# Side-chain replacements in a minibinder against an SMI1-KNR4 protein

The starting design was a 76-residue minibinder modelled against the SMI1-KNR4 cell-wall protein of Selenomonas ruminantium. Every structure and outcome described here came from prediction, and none was measured at the bench.

Target sequence: MNHIVEECIEEIRKYKSDVHELNPGIDRDIIEAFESKYNIKLPEDYKDFLTVYNGGELFIPGTVISGVFDENSLIEEENGYLLHLNLTNKWPDMGDELLIIADLIYGDMICYDCERHVIVQWDHEIGEVTIEWDSFADWLREEMKIGNELVDYDGIDKEE

Starting binder: SEKEKRVKKKIEEILGYKVPDEFAKDAIKLREEIASGKLSDLEIMKKILKIKKKYNLTKYEVKFLMKYGRVFFEEQ

Modelled complex:
């Protein structure tokens, strides 16, 4: 388990249960089968997160992290929908190397750049990458900091 | 303006109740600010929270306006 991801998961757990809406974790073997099926290699820290929470929404209404759909699950496909759509549908002008792994509430996409092995934010309004992180873990940590500035652990909005 | 009327109508359709004209003006202004590329993610979210407070919206009403209506970031 990536140490930063583990710290972020512990921080997520401090919030009242209705602040986040996250899916149960998925077996790493199922993630690996998905990678083989679609001939992709997901970042290890992102997979670490998915073993605890298989995607979902942070800080409702907020960032939606894509999960991996388990074809053998009794859960509806909806929870893994964004990752599946990413393999079939993207915003116009997005590069083929960009794999969408999360979307922000205002329409920007958080992507794994499969060629450079970094996380980027693709700005849907101007149609280009505007922000870069070295890893999913670094991005997730920043996302948790932003959320904490906006809402307390009880889910009450923090006024500026 | 014609844009303000369309935005107001869309907001009301999503929420299921009437809203002040000022709400449409605030939404259009936020669209323009987001489109400028000058705001950080935190600044955008803070402005959304100000609208939420000003119009006494629930977090789920904000979600509906943002994700389903795309009120703050799509339309001309």
């Amino acid at each position: 388990m990536n140490h930063i991801v583990e710290e972020c998961i512990e921080e997520i757990r401090k919030y009242k249960s209705d602040v986040h809406e996250l899916n149960p974790g998925i077996d790493r073997d199922i993630i690996e089968a998905f990678e083989s099926k679609y001939n992709i290699k997901l970042p290890e820290d992102y997979k670490d997160f998915l073993t605890v929470y298989n995607g979902g929404e942070l800080f409702i209404p907020g960032t939606v992290i894509s999960g991996v759909f388990d074809e053998n699950s009794l859960i509806e496909e909806e929870n893994g929908y964004l990752l599946h759509l990413n393999l079939t549908n993207k915003w116009p002008d997005m590069g083929d190397e960009l794999l969408i792994i999360a979307d922000l509430i205002y329409g920007d996409m958080i992507c794994y750049d499969c060629e450079r092995h970094v996380i980027v934010q693709w700005d849907h309004e101007i149609g280009e990458v505007t922000i870069e992180w070295d890893s999913f873990a670094d991005w997730l940590r920043e996302e948790m900091k932003i959320g904490n500035e906006l809402v307390d652990y009880d889910g009450i909005d923090k006024e500026e | 303006s014609e844009k303000e009327k369309r935005v107001k109508k869309k907001i009301e359709e999503i929420l299921g109740y009437k809203v002040p004209d000022e709400f449409a003006k605030d939404a259009i202004k936020l669209r323009e600010e987001i489109a400028s590329g000058k705001l950080s993610d935190l600044e955008i979210m803070k402005k959304i929270l100000k609208i939420k407070k000003k119009y006494n919206l629930t977090k789920y009403e904000v979600k509906f306006l943002m994700k389903y209506g795309r009120v703050f970031f799509e339309e001309q």

The binder's third helix lay against target Ile105, Tyr106 and Leu150, with acidic target residues nearby. Its fourth helix covered target Ile60 and Pro61 and reached target Glu57. Each variant was compared with the parent sequence, meaning the best design up to that point. Replacements always refer to the binder.

## 1. Position 46

Isoleucine was put in place of Lys46, a third-helix residue that grazed target Glu149 and Leu150. The replacement was computed to be strongly unfavorable, and no reliable binding mode emerged. A branched hydrocarbon probably suited this acidic edge poorly.

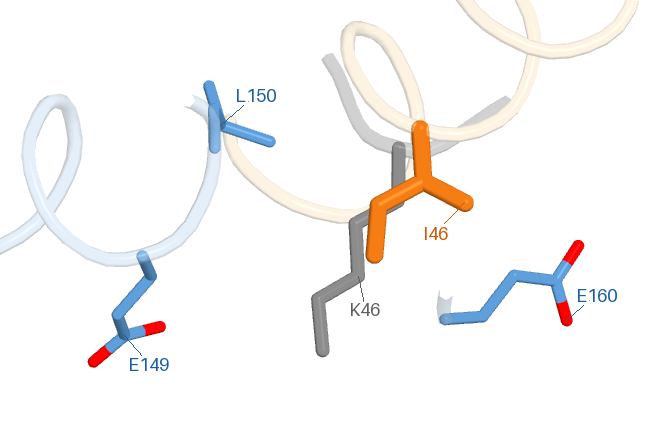
Isoleucine in place of Lys46 near target Glu149, Leu150 and Glu160, with the old side chain gray, the new one orange and target residues blue. Here and below, any dashes link polar atoms that lie close in one sampled model; the text counts only contacts that most of the models share.

## 2. Position 63

In the fourth helix, Lys63 formed a salt bridge with target Glu57 and rested on target Pro61. Isoleucine in its place was computed to be highly unfavorable. The binder could not be docked with confidence, plausibly because isoleucine offered neither lysine's charge nor its reach.

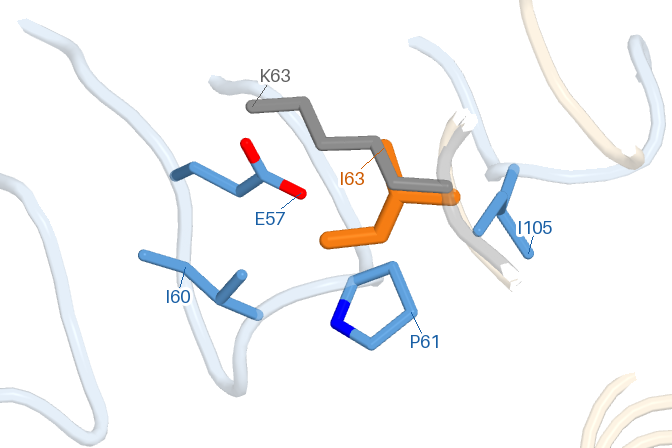
Isoleucine in place of Lys63, overlaid on the earlier pose, with target Glu57, Ile60, Pro61 and Ile105.

## 3. Positions 46 and 67

This variant carried histidine in place of the lightly engaged Lys46 and glutamine in place of Lys67, which had paired with target Glu57 and touched target Ile105. The pair was computed to be neutral. His46 met target Leu150 and Glu160, Gln67 held no lasting contact, and binder Lys59 gained a salt bridge to target Asp18. Gains and losses may have cancelled.

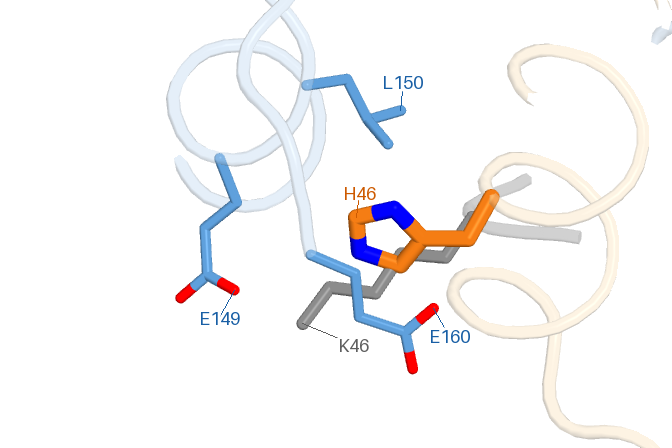
Histidine in place of Lys46, with target Glu149, Leu150 and Glu160.

## 4. Positions 42 and 73

Isoleucine went in place of Leu42, which lay on target Glu149 and Leu150, and aspartate in place of Phe73, a loop residue against target Tyr106. Little computed change followed, so the parent sequence stayed. Ile42 touched target Ile146 and Glu149, while Asp73 made no persistent contact, suggesting that the aromatic ring was dispensable here.

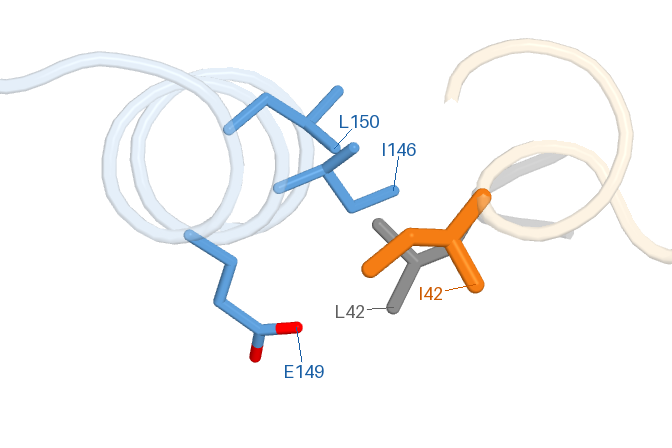
Isoleucine in place of Leu42, with target Ile146, Glu149 and Leu150.

## 5. Position 60

The binder's Tyr60, in the fourth helix, leaned on the target's Ile60. Isoleucine in place of this tyrosine was computed to be severely unfavorable, leaving the binder's placement uncertain. The broad ring may have supplied packing that a smaller side chain could not.

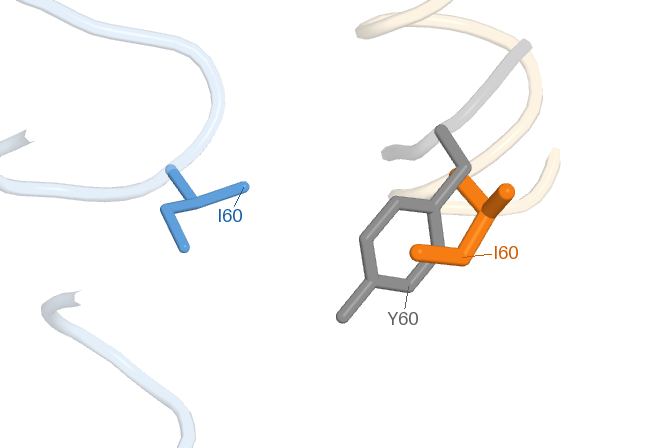
Isoleucine in place of binder Tyr60, with target Ile60.

## 6. Positions 41 and 59

Glutamate was introduced in place of Asp41, and tyrosine in place of Lys59. Asp41 had hydrogen-bonded to target Tyr106 and Gln121 near target Asp108, while Lys59 had bonded to the backbone of target Asp18 and touched target Ile60. Together they were computed to be unfavorable. Tyr59 hydrogen-bonded to target Glu57, but Glu41 lost the aspartate's bonds and approached target Glu143. Repulsion there may have contributed, although neither replacement was tested alone.

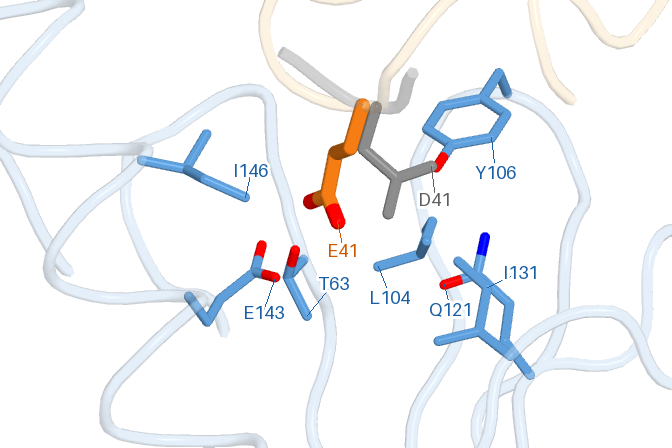
Glutamate in place of Asp41, with target residues including Tyr106, Gln121, Glu143 and Ile146.

## 7. Position 52

Asparagine was tried in place of Lys52, the third-helix partner of target Asp157. The computed effect was strongly unfavorable, with no dependable arrangement of the complex. A short, neutral amide could not preserve the salt bridge, which likely helped hold this end of the helix.

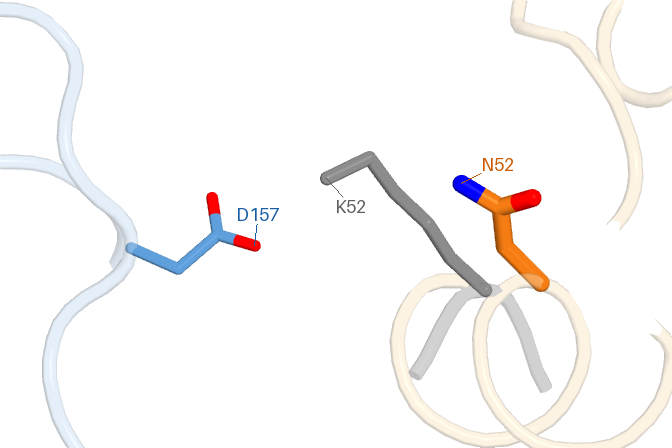
Asparagine in place of Lys52, with target Asp157.

## 8. Position 46

Leucine in place of Lys46, at the fringe of target Glu149 and Leu150, was computed to be unfavorable. Leu46 settled on target Leu150, while binder Met45 lost touch with target Tyr106. The extra nonpolar contact apparently did not repay the loss of charge.

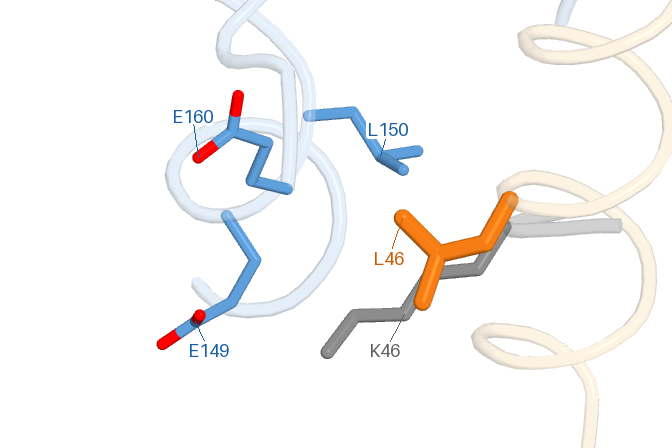
Leucine in place of Lys46, with target Glu149, Leu150 and Glu160.

## 9. Position 46

Arginine was put in place of Lys46, which had only skimmed target Glu149 and Leu150. This was computed to be favorable, and the variant became the parent sequence. Arg46 formed a salt bridge with target Glu149 and lay against target Glu160. Its longer reach and broad charged group probably engaged the acidic edge more readily.

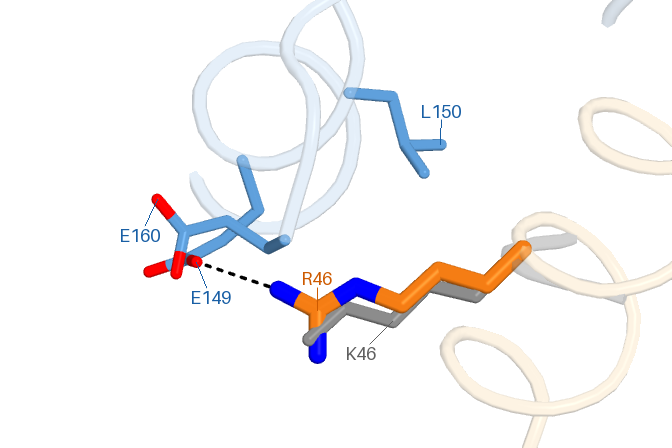
Arginine in place of Lys46, with target Glu149, Leu150 and Glu160.

## 10. Position 46

Tyrosine in place of Arg46, the partner of target Glu149 and Glu160, was computed to be highly unfavorable. No credible docking remained. Bulk without positive charge seemed a poor substitute between these carboxylates.

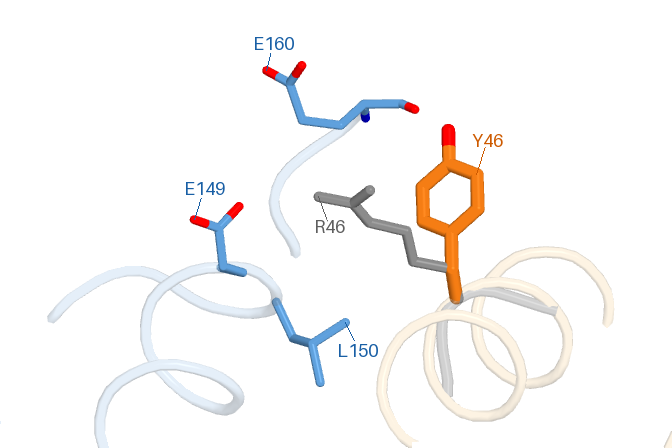
Tyrosine in place of Arg46, overlaid on the earlier pose, with target Glu149, Leu150 and Glu160.

## 11. Position 42

Leu42 rested on target Glu149 and Leu150. With valine in its place, the computed outcome was unfavorable. Val42 touched only target Ile146, and binder Arg46 lost its salt bridge to target Glu149. Valine was perhaps too short to fill a space where the larger isoleucine had been tolerated.

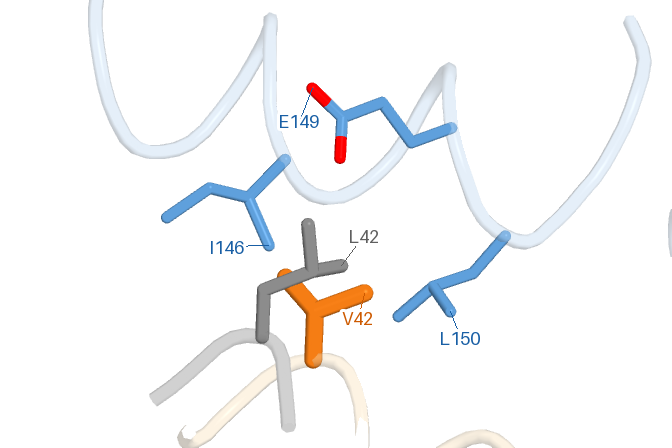
Valine in place of Leu42, with target Ile146, Glu149 and Leu150.

## 12. Position 76

At the binder's C-terminus, phenylalanine went in place of Gln76, which touched target Trp91. The replacement was computed to make no appreciable difference and was not kept. Phe76 found no stable partner, suggesting that this terminal position contributed little.

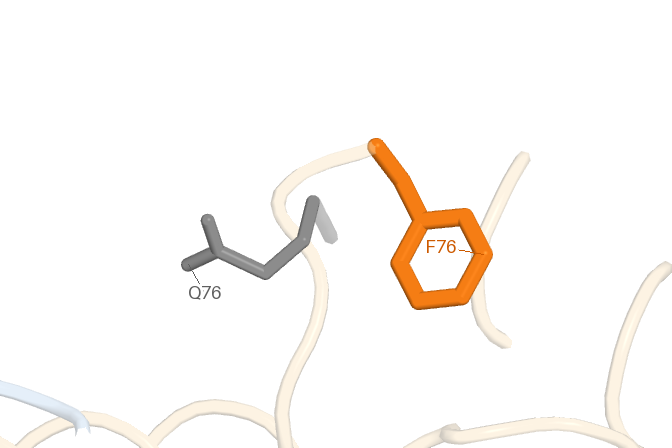
Phenylalanine in place of Gln76, with the old binder overlaid on the new pose and no target residue close enough to draw.

## 13. Positions 67 and 74

This variant combined arginine in place of Lys67, which by then touched only target Ile105, with phenylalanine in place of Glu74, a loop residue brushing target Glu125. The combination was computed to be favorable, and both were carried forward. Arg67 kept the lysine's contact, formed a salt bridge with target Asp103 and hydrogen-bonded to the backbones of target Gly62 and Asp103. Phe74 had no consistent contact. Arginine's several hydrogen-bond donors offered a plausible explanation, but removing an acid near target Glu125 could also have helped.

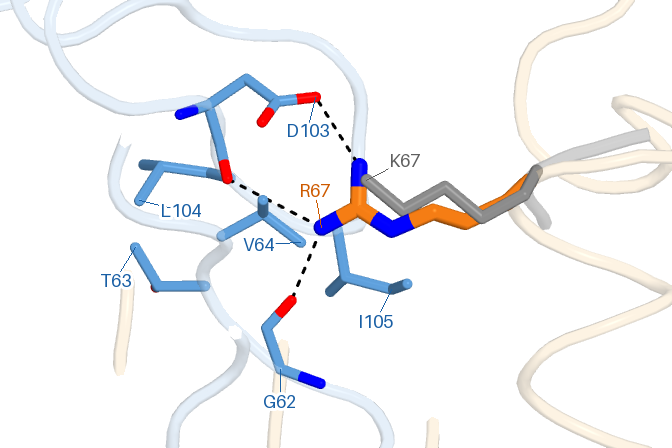
Arginine in place of Lys67, with target residues including Gly62, Asp103 and Ile105.

## 14. Position 41

Glutamine was placed in the third helix in place of Asp41, which hydrogen-bonded to target Tyr106 and Gln121. Computed to be favorable, it entered the parent sequence. Gln41 lay against target Leu104, Tyr106 and Ile146 and hydrogen-bonded to target Glu143. The neutral amide could donate a bond to the same carboxylate that the similarly sized glutamate had probably repelled.

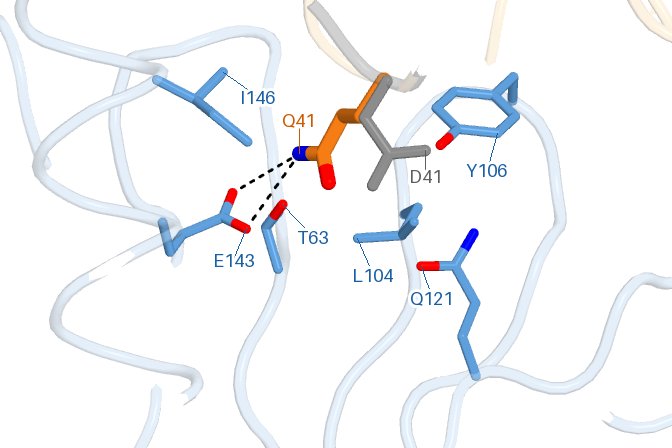
Glutamine in place of Asp41, with target residues including Leu104, Tyr106, Glu143 and Ile146.

## 15. Position 45

Met45, in the third helix, spanned target Ile105 and Leu150. Isoleucine in its place was computed to be strongly unfavorable. The binder shifted, Ile45 met target Tyr106 and Leu150, and binder Ile34, Ala35 and Gln41 each lost a contact. This hydrophobic patch seemed to need methionine's long, flexible chain.

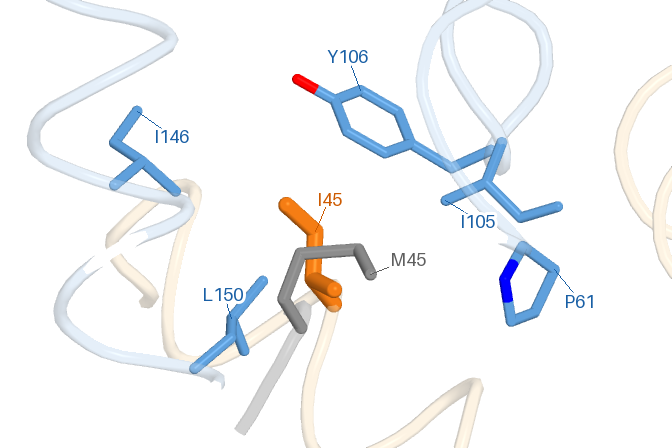
Isoleucine in place of Met45, with target residues including Ile105, Tyr106 and Leu150.

## 16. Positions 42 and 49

Valine went in place of Leu42, then touching target Ile146, Glu149 and Leu150, and alanine in place of Leu49, which also lay on target Leu150. The computed result was unfavorable. Neither new residue reached target Leu150, and binder Lys52 lost its salt bridge. Thinner packing was the likely cause, though alanine's share was unclear because valine alone had already been detrimental.

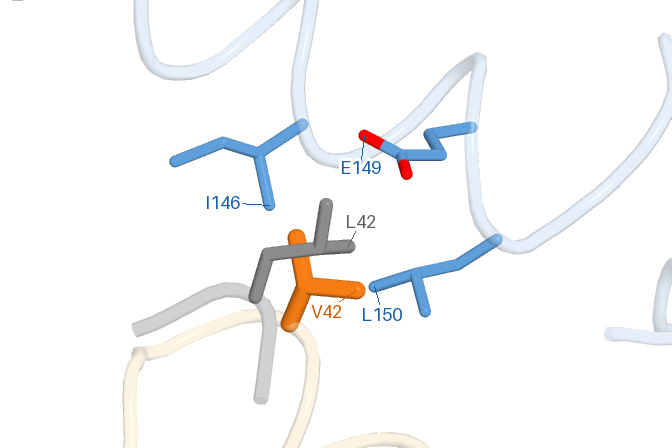
Valine in place of Leu42, with target Ile146, Glu149 and Leu150.

## 17. Positions 46 and 59

The replacements were glutamate in place of Arg46, paired with target Glu149, and glutamine in place of Lys59, bonded to the backbone of target Asp18. They were computed to be very unfavorable together. Glu46 merely grazed target Leu150, and Gln59 retained contact with target Ile60 but lost the hydrogen bond. Charge reversal beside target acids probably mattered, although the two effects were not separated.

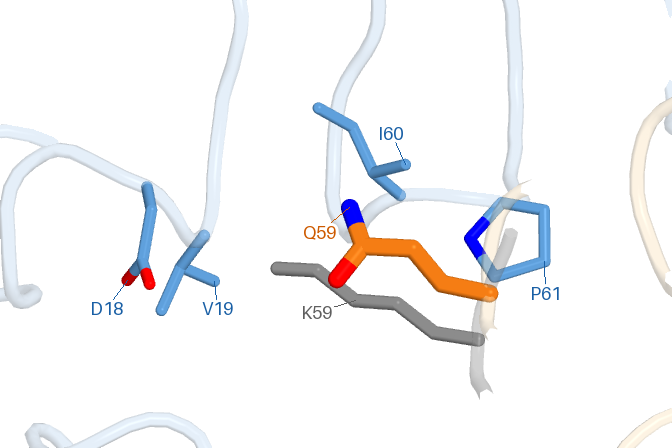
Glutamine in place of Lys59, with target Asp18, Val19, Ile60 and Pro61.

## 18. Position 52

Asparagine in place of Lys52, still paired with target Asp157, was examined in the current parent sequence. It was computed to be unfavorable, though less severely than before. Asn52 held no regular contact, but the binder remained docked, perhaps supported by the interactions acquired since.

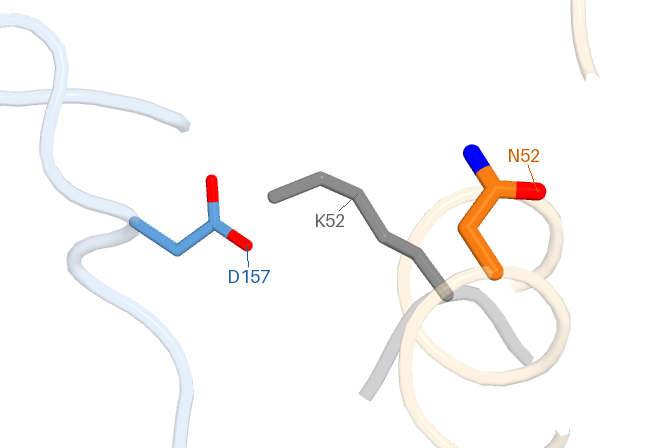
Asparagine in place of Lys52, with target Asp157.

## 19. Position 46

Lysine was restored in place of Arg46, which engaged target Glu149 and Glu160. The reversion was computed to be roughly neutral, and arginine was retained. Lys46 now formed a salt bridge with target Glu160, suggesting that either basic residue could serve once it reached a carboxylate.

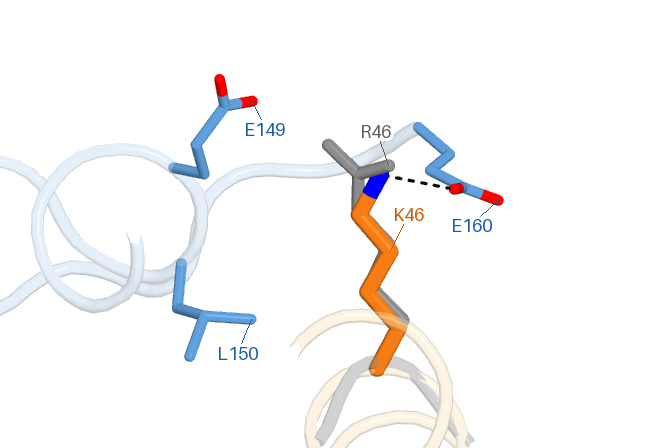
Lysine in place of Arg46, with target Glu149, Leu150 and Glu160.

## The resulting design

The best design carried Gln41, Arg46, Arg67 and Phe74. It was computed to be far more favorable than the start, with a confidently modelled interface in which Phe74 touched target His124.

Final binder: SEKEKRVKKKIEEILGYKVPDEFAKDAIKLREEIASGKLSQLEIMRKILKIKKKYNLTKYEVKFLMRYGRVFFFEQ

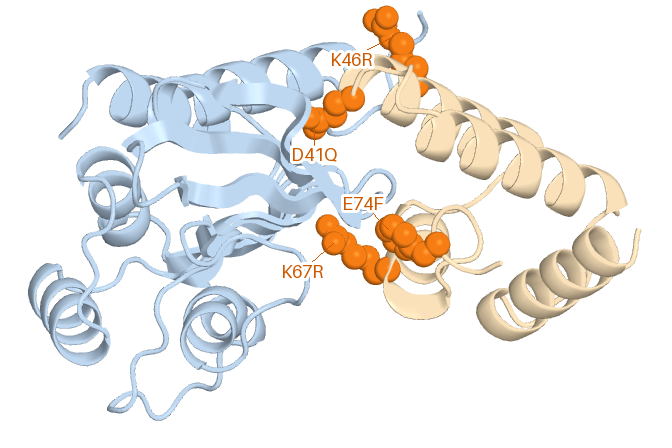
The final complex, with the target pale blue, the binder pale orange and side chains differing from the start as orange spheres.

## What the predictions favored

The predictions favored a well-filled hydrophobic center bordered by positive charge. Binder Leu42, Met45 and probably Leu49 supplied long nonpolar side chains around target Ile105, Ile146 and Leu150, while binder Tyr60 covered target Ile60. At the acidic border, the preferred binder residues were arginine or lysine at 46 for target Glu149 or Glu160, Lys52 for target Asp157 and Lys63 for target Glu57. Binder position 41 favored a neutral amide able to bond to target Glu143. Arg67 suited target Asp103 and the nearby backbone, although its benefit was seen only alongside Phe74.

The predictions argued against valine at binder position 42, isoleucine at 45 or 60, aliphatic residues or tyrosine at 46, and loss of the lysines at 52 and 63. Acids at 41 and 46 also appeared best avoided, while binder positions 73 and 76 seemed to matter little.